The target, a winged helix DNA-binding domain-containing protein from Actinomycetota (possibly just one domain of it): MSESPRSPGDRSAASDAPAPAFHELIHSPVRLRICGMLRPADEVEFAVLRDILQLKDANLSKNLKLLAEAGLVDLRKEFSPRRNDARKLTWVTLTDAGHAALASHLAALRAIAEGDPLLGP

The starting design, a 91-residue minibinder: GDEELRKETPAARIKYKGREIDLHLIPHPDPNIVRFAAFDNGERVVLADLVITPDNEAYGIIDPNPSKEAVEIFEKAAEILFQFFNVAKAN

Backbone model:
């Protein structure tokens, strides 16, 4: 019978899993949730992030700035689609670096929570 | 209607076959239903409900006989909106 968690003998495994790397900036309740919301979408609007996360404008803005300064998100301004409204919308995107950092961070959390699933490296 | 939704800010955008699809949330009185529309270049291509079960699983209610493209767009939208729901619930 096959063994459960194996080991180097796993014939079906390709080495596609991201290398675990803990990312302190992402390891925040607020910033982890921001990254989680951004991951499946190509971009998400600021007010939607704020409302879903139940944050005040200043708190969300501060966290997005930290992520952007680290190269993990991009902020893009756009004119409102409303007629006669010159307000700018802010769209938030998880960058390629942000996707990689989130994936490696989640792999690190899995290793911490479940022990070291990567025997030997 | 569709015209009113197109004037509102989309909640999210996704790419599908090189096109940008706008996702709009539509209010629904049941908090376990996420109603939404997807617009492709101003044309509504999906109108659907994402129903969240007590076991935190989801299924969709869409128009009968949807095109293959509408199903694929729905599936991408559902992944996004289910994540939004789960993040909101975890707060």
């Amino acid at each position: 019978m096959s063994e459960s968690p194996r080991s180097p003998g796993d014939r079906s495994a390709a080495s596609d899993a991201p290398a675990p790397a803990f990312h302190e900036l992402i390891h925040s309740p607020v910033r982890l949730r921001i990254c989680g919301m951004l991951r499946p979408a190509d971009e998400v609007e600021f007010a939607v992030l704020r409302d879903i996360l139940q944050l005040k404008d200043a708190n969300l803005s501060k966290n997005l700035k930290l992520l952007a300064e680290a190269g993990l998100v991009d902020l893009r301004k756009e004119f409102s689609p409303r007629r006669n409204d010159a307000r700018k919308l802010t769209w938030v995107t998880l960058t390629d670096a942000g996707h990689a950092a989130l994936a490696s961070h989640l792999a690190a959390l899995r290793a911490i929570a479940e022990g070291d699933p990567l025997l030997g490296p | 209607g569709d015209e009113e939704l197109r004037k509102e800010t989309p909640a999210a955008r996704i790419k599908y076959k090189g096109r940008e699809i706008d996702l709009h949330l539509i209010p629904h009185p049941d908090p376990n239903i996420v109603r939404f529309a997807a617009f492709d270049n101003g044309e509504r291509v999906v109108l659907a409900d994402l129903v969240i079960t007590p076991d935190n699983e989801a299924y969709g209610i869409i128009d009968p006989n949807p095109s293959k493209e509408a199903v694929e767009i729905f599936e991408k939208a559902a992944e996004i909106l289910f994540q939004f729901f789960n993040v909101a619930k975890a707060n």

The site combined an exposed strand edge with a largely hydrophobic patch. In the binder's first strand, Ala11 and Arg13 formed backbone hydrogen bonds with target Asp42, Glu43 and Glu45, while the preceding loop lay against target Leu89 and Trp91. The binder's second helix covered the patch, setting Phe84 among target Met37, Val44, Val48 and Ile52, with binder Ile80 and Val87 on either side. Every structure and binding effect described here was computed rather than measured.

## Trial 1: A11Y

A11Y, in the binder's first strand, was predicted to bind worse than the starting design. Alanine had touched target Val48 while its backbone paired with Glu45. Tyrosine reached Ile52 as well as Val48, but that pairing disappeared, as did a hydrogen bond from the backbone of binder Ala90 to target Arg33. The ring probably needed more room than the paired strand allowed. The start remained the working design.

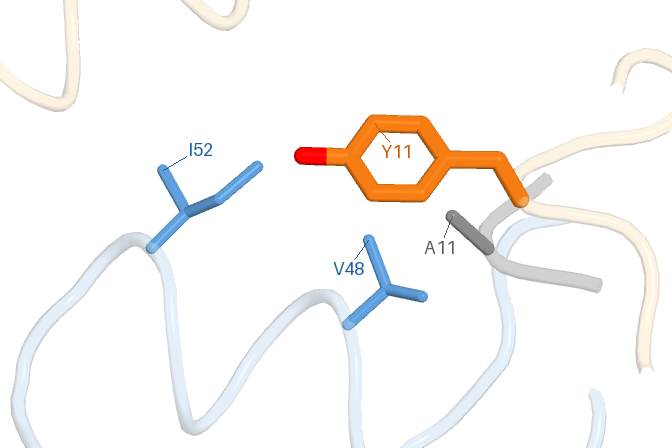
A11Y beside target Val48 and Ile52, with the old side chain in gray, the new one in orange and target residues in blue. Each close-up shows one of several predicted models, with close polar atoms joined by dashes; some don't hold up in repeat predictions, and the text doesn't count them.

## Trial 2: E20T and Q83A

Together, E20T and Q83A scored above the start and became the working design. Position 20, in the second strand, had no lasting contact with the target before or after. In the second helix, Gln83 had hydrogen-bonded to the backbone of target Gly36 and rested against Gly36 and Pro40, whereas alanine only grazed them. A small nonpolar residue may suit that spot, and alanine generally favors helices, but neither mutation was tested alone.

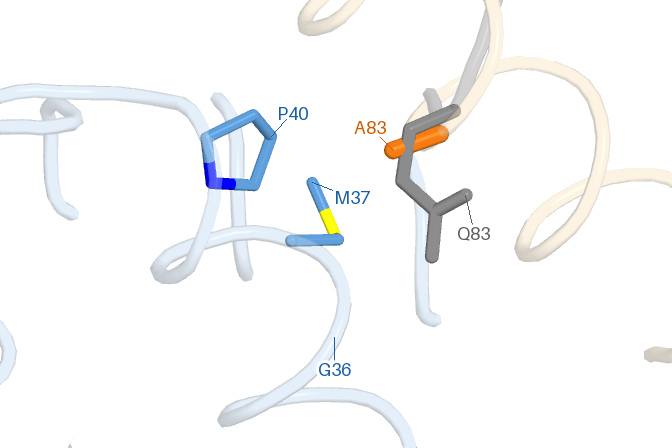
Q83A with target Gly36, Met37 and Pro40.

## Trial 3: A83S and A90K

Combining A83S and A90K in the second helix gave a far poorer predicted binder than the working design. Serine restored a hydrogen bond to the backbone of target Gly36. Lys90 lost the backbone hydrogen bond that alanine had made to target Arg33 and found no replacement. Either mutation could have been responsible, and both were dropped.

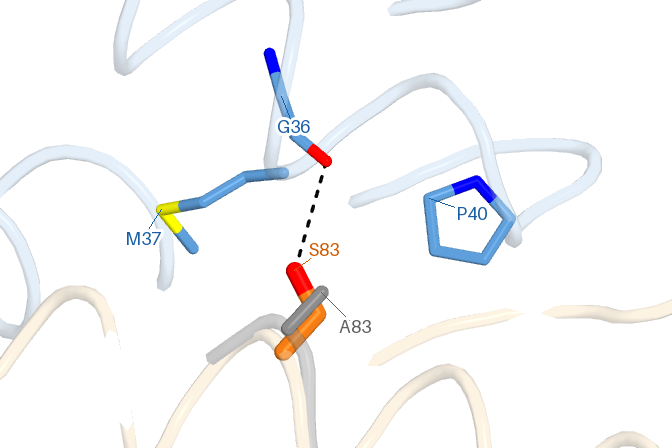
A83S near target Gly36, Met37 and Pro40.

## Trial 4: A88Y

With A88Y, predicted binding was about unchanged. The alanine, on the second helix, had only brushed target Ile52. Tyrosine lay against both Ile52 and Gln54, but binder Phe84 lost its own contact with Ile52. The gain and loss may have cancelled out, and the working design kept alanine.

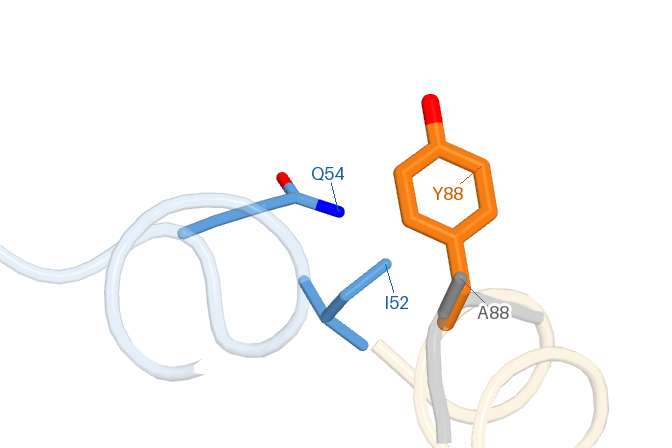
A88Y alongside target Ile52 and Gln54.

## Trial 5: I80V

The I80V variant was expected to be a stronger binder and became the working design. Valine, one carbon smaller, kept the second helix in contact with target Pro40 and Ala41. The differences appeared elsewhere: binder Thr9 reached target Trp91, binder Ala12 met target Val44, and binder Lys15 exchanged its backbone hydrogen bond to target Asp42 for a salt bridge. Trimming the helix side chain plausibly let the neighboring strand and loop settle more closely.

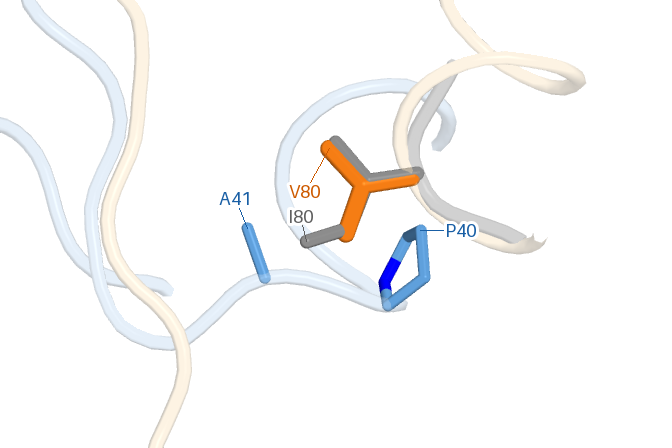
I80V next to target Pro40 and Ala41.

## Trial 6: R13Q

R13Q, in the first strand, scored far below the working design. Arginine had lain against target Glu43 and Trp91 and formed salt bridges with Glu43 and Glu78, although it also sat near the positive Arg76. Glutamine kept the backbone pairing and the Trp91 contact but lost the salt bridges.

Nearby, binder Ala11 lost its backbone bond to target Glu45, and binder Ala12 left target Val44. A new contact between binder Ala83 and target Pro40 evidently did not compensate. Looser strand pairing may therefore have contributed alongside the lost charge.

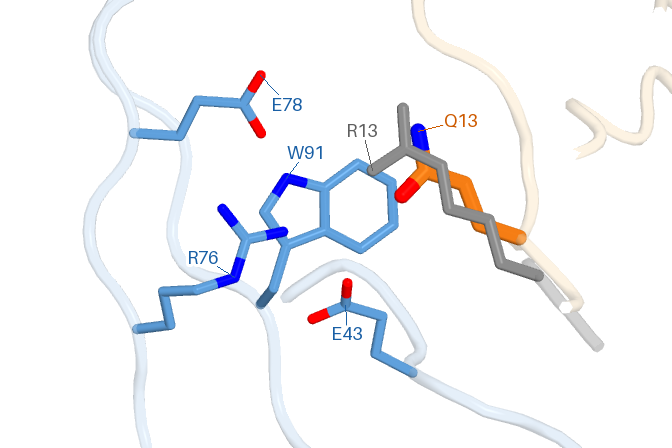
R13Q among target Glu43, Arg76, Glu78 and Trp91.

## Trial 7: P54E and N91Q

The pair P54E and N91Q scored about level with the working design and was not kept. Binder loop position 54 engaged the target with neither residue. At the C-terminus, glutamine preserved asparagine's hydrogen bond to the backbone of target Ile52 and its contact with Leu53, and also reached Arg33. Binder Ala83 gained target Pro40 while binder Val87 lost target Ile52, suggesting a roughly even trade.

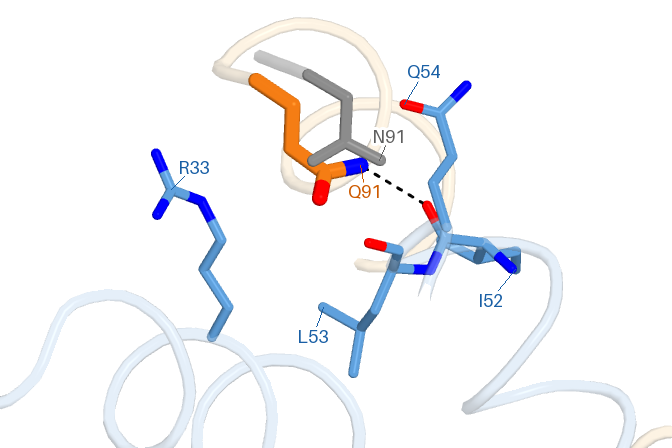
N91Q with target Arg33, Ile52, Leu53 and Gln54.

## Trial 8: R13I

R13I was predicted to bind about as well as the working design. Isoleucine gave up arginine's salt bridges but held the backbone pairing and the contact with target Trp91. Binder Ala12 again left target Val44, and binder Lys15 went back to a backbone hydrogen bond with target Asp42.

Positive charge at position 13 was thus dispensable in the model. Unlike glutamine, isoleucine preserved the bond between binder Ala11 and target Glu45, perhaps because beta-branched residues favor strands. Arginine stayed in the working design.

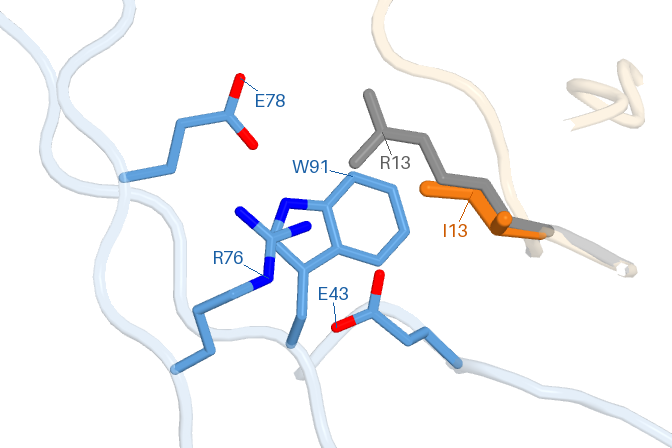
R13I among target Glu43, Arg76, Glu78 and Trp91.

## Trial 9: P10V and R13H

A design carrying P10V and R13H was expected to be a weaker binder. Valine touched target Trp91, as proline had. Histidine maintained the strand pairing and hydrogen-bonded to target Glu43, without arginine's salt bridges. Binder Thr9, however, came away from target Leu89 and Trp91. Removing proline may have loosened that loop, though the histidine's share could not be separated out.

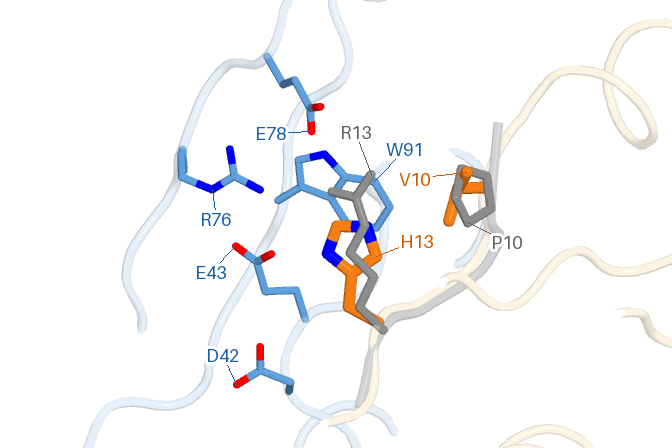
R13H and P10V with target Asp42, Glu43, Arg76, Glu78 and Trp91.

## Trial 10: E79F and N91E

E79F with N91E scored far below the working design. On the second helix, Phe79 made fuller contact with target Pro40 than glutamate had. Binder Glu91 formed a salt bridge with target Arg33 but abandoned asparagine's interactions with Ile52 and Leu53. Binder Val87 likewise lost target Ile52 and gained a backbone hydrogen bond to Arg33. The helix end may have been drawn off the hydrophobic patch, although a cost from Phe79 could not be excluded.

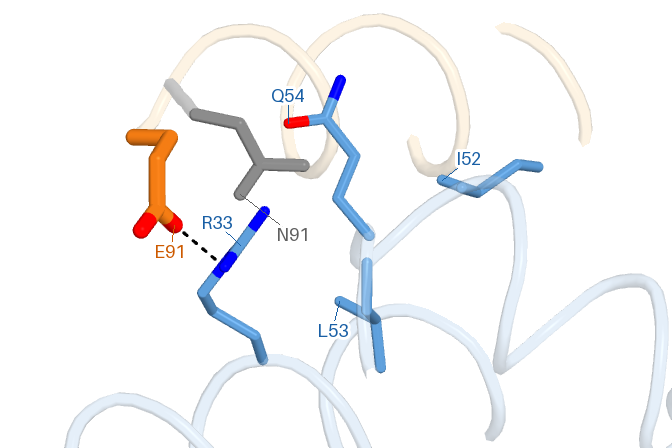
N91E near target Arg33, Ile52, Leu53 and Gln54.

## Trial 11: K15R and F84N

Predicted binding was far worse with K15R and F84N. In the first strand, Arg15 still touched target Asp42 but lacked lysine's salt bridge. Phe84 had spanned target Met37, Val44, Val48 and Ile52, of which the small, polar asparagine reached only Ile52. Binder Ala11 also lost its hold on target Glu45 and Val48, and binder Thr9 left target Leu89. Removing the hydrophobic center of the interface was the likelier cause, but the trial did not isolate it.

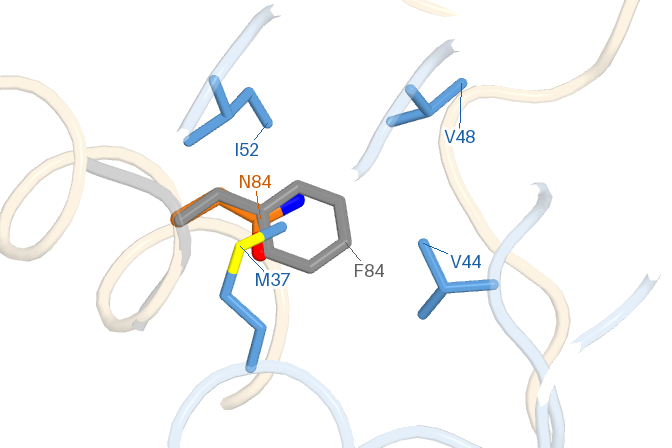
F84N facing target Met37, Val44, Val48 and Ile52.

## Trial 12: E8L

E8L made little difference to predicted binding and was set aside. Glu8, in the loop before the first strand, had only skimmed target Arg82, and leucine made no persistent contact. The added hydrophobic surface apparently had nothing on the target to bury itself against.

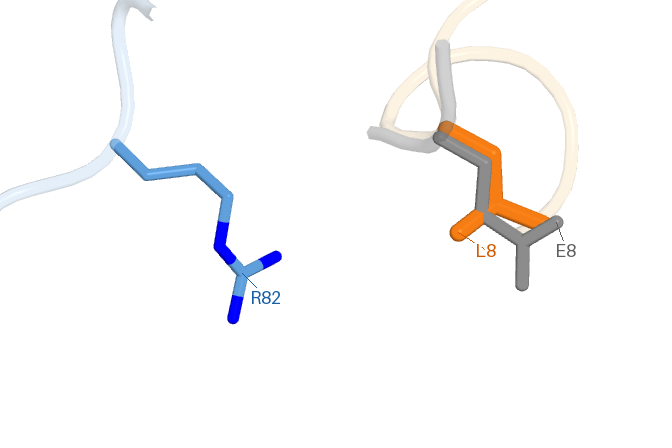
E8L and target Arg82.

## Trial 13: K7R

The K7R variant scored much the same as the working design, so lysine stayed. From the first helix, Lys7 had made glancing contact with target Pro81 and Arg82. With arginine, the backbone at this position hydrogen-bonded to Arg82, and binder Ala83 met target Pro40. The swap conserved charge, and the additions were perhaps too peripheral to matter.

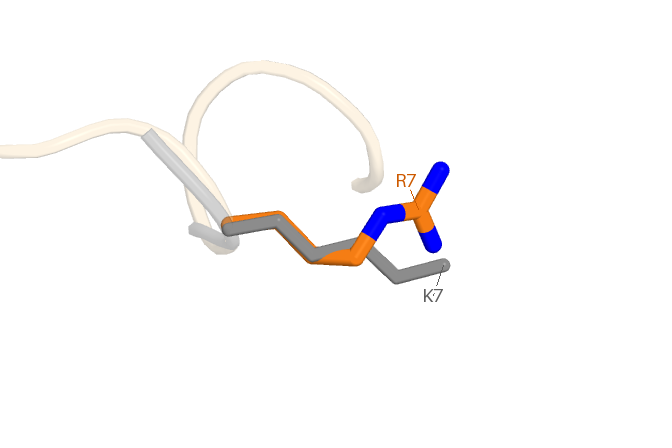
K7R on the binder, with no target residue near enough to be drawn.

## Trial 14: R13K and F84V

R13K plus F84V produced a far poorer predicted binder. Lysine retained the strand pairing and the salt bridge to target Glu43, but not the one to Glu78. Valine touched target Met37 and Ile52 while losing Val44 and Val48. Binder Asn91 gained a hydrogen bond to the backbone of target Leu53. Since isoleucine at position 13 had managed without salt bridges, the shrunken side chain at 84 was a reasonable suspect, although R13Q showed that position 13 could also be costly.

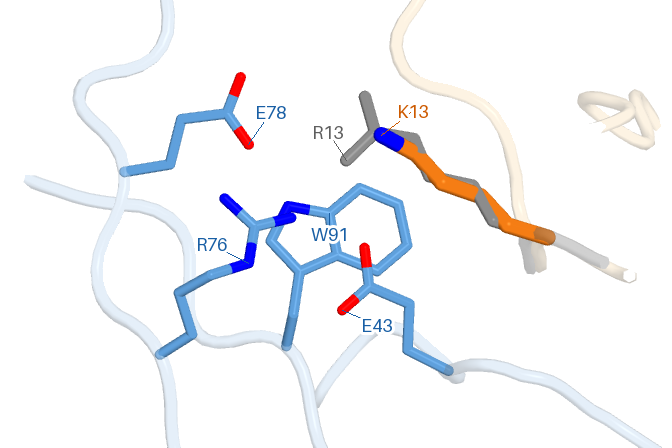
R13K among target Glu43, Arg76, Glu78 and Trp91.

## Trial 15: A88R

A88R was expected to bind about as strongly as the working design and was not adopted. Arginine lost alanine's faint contact with target Ile52 and found no stable partner. The second helix sat differently: binder Val87 left target Arg33, Met37 and Ile52, while the backbones of binder Ala83 and Phe84 hydrogen-bonded to target Arg33. The contacts did not make clear why this rearrangement had so little effect.

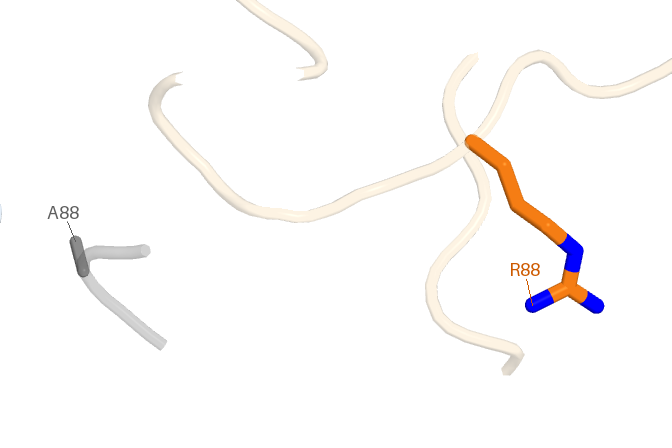
A88R with the old binder overlaid on the new pose and no target residue close enough to show.

## Trial 16: P10D

P10D was predicted to bind worse than the working design. Aspartate still touched target Trp91, but the adjacent binder Thr9 no longer did, and binder Lys15 lost its salt bridge to target Asp42. Both replacements for Pro10 thus coincided with lost Thr9 contacts, suggesting that the rigid proline helped shape this loop.

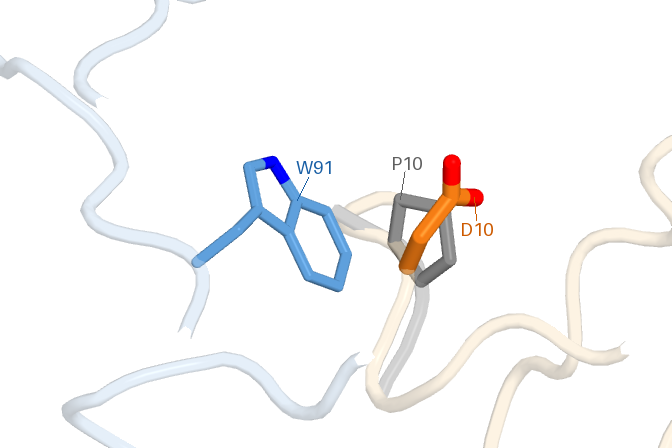
P10D beside target Trp91.

## Trial 17: E8W and A12T

With E8W and A12T, the design was expected to be a much weaker binder. Tryptophan lost glutamate's marginal contact with target Arg82 and gained nothing lasting. In the first strand, Ala12 had fitted against target Val44, whereas threonine only grazed Ala41, Glu43, Val44 and Trp91. Binder Thr9, Ala11 and Val87 also lost target Trp91, Val48 and Leu53, respectively. Crowding at position 12 seemed plausible, but the bulky tryptophan may have contributed.

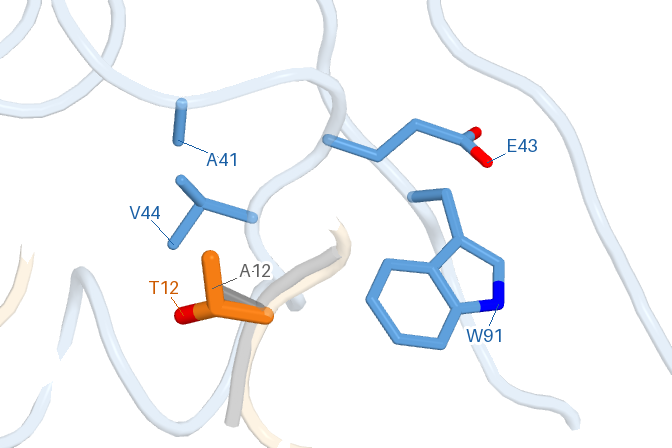
A12T with target Ala41, Glu43, Val44 and Trp91.

## Trial 18: E8D

E8D scored on a par with the working design and was not carried forward. The shorter aspartate formed a salt bridge with target Arg82, which glutamate had scarcely reached. Ion pairs between loops often repay little more than the cost of shedding water and mobility, which may have been the case here.

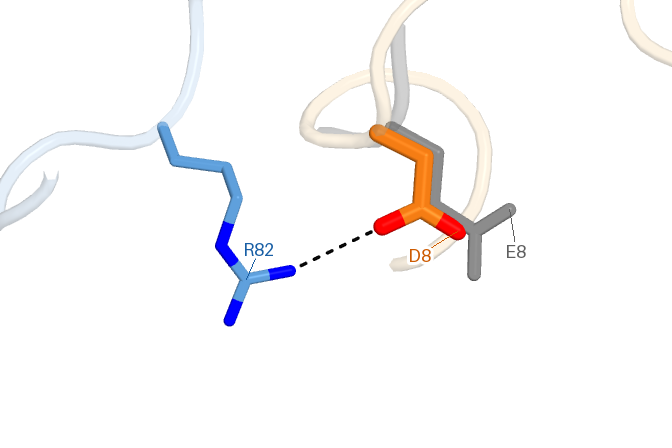
E8D beside target Arg82.

## The resulting design

The best design overall came from trial 5, carried E20T, I80V and Q83A, and was predicted to bind far better than the start, with a confidently modelled interface.

Its sequence: GDEELRKETPAARIKYKGRTIDLHLIPHPDPNIVRFAAFDNGERVVLADLVITPDNEAYGIIDPNPSKEAVEIFEKAAEVLFAFFNVAKAN

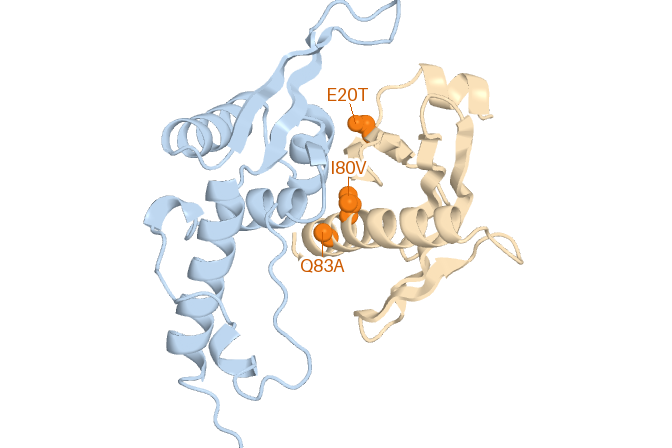
The whole final complex, with the target in pale blue, the binder in pale orange and the side chains changed by E20T, I80V and Q83A as orange spheres.

Along the target's strand edge, the predictions favored intact backbone pairing with Asp42, Glu43 and Glu45. On the binder, that went with small residues at 11 and 12, Thr9 and Pro10 against target Trp91, and Lys15 beside target Asp42. Binder position 13 accepted arginine or isoleucine but not glutamine.

Over the hydrophobic patch, they favored a large nonpolar side chain at binder position 84, here phenylalanine, although it was only ever replaced alongside another mutation. Valine was preferred to isoleucine at 80, and alanine at 83 did well in combination with E20T. Val87 and a neutral amide at 91 held the helix end against target Ile52 and Leu53.

Changes at binder positions 7, 8 and 88 offered no predicted gain. The things to avoid, by these predictions, were bulk at 11 and probably 12, replacing Pro10, shrinking Phe84, and adding a side-chain contact at the expense of strand pairing or hydrophobic coverage.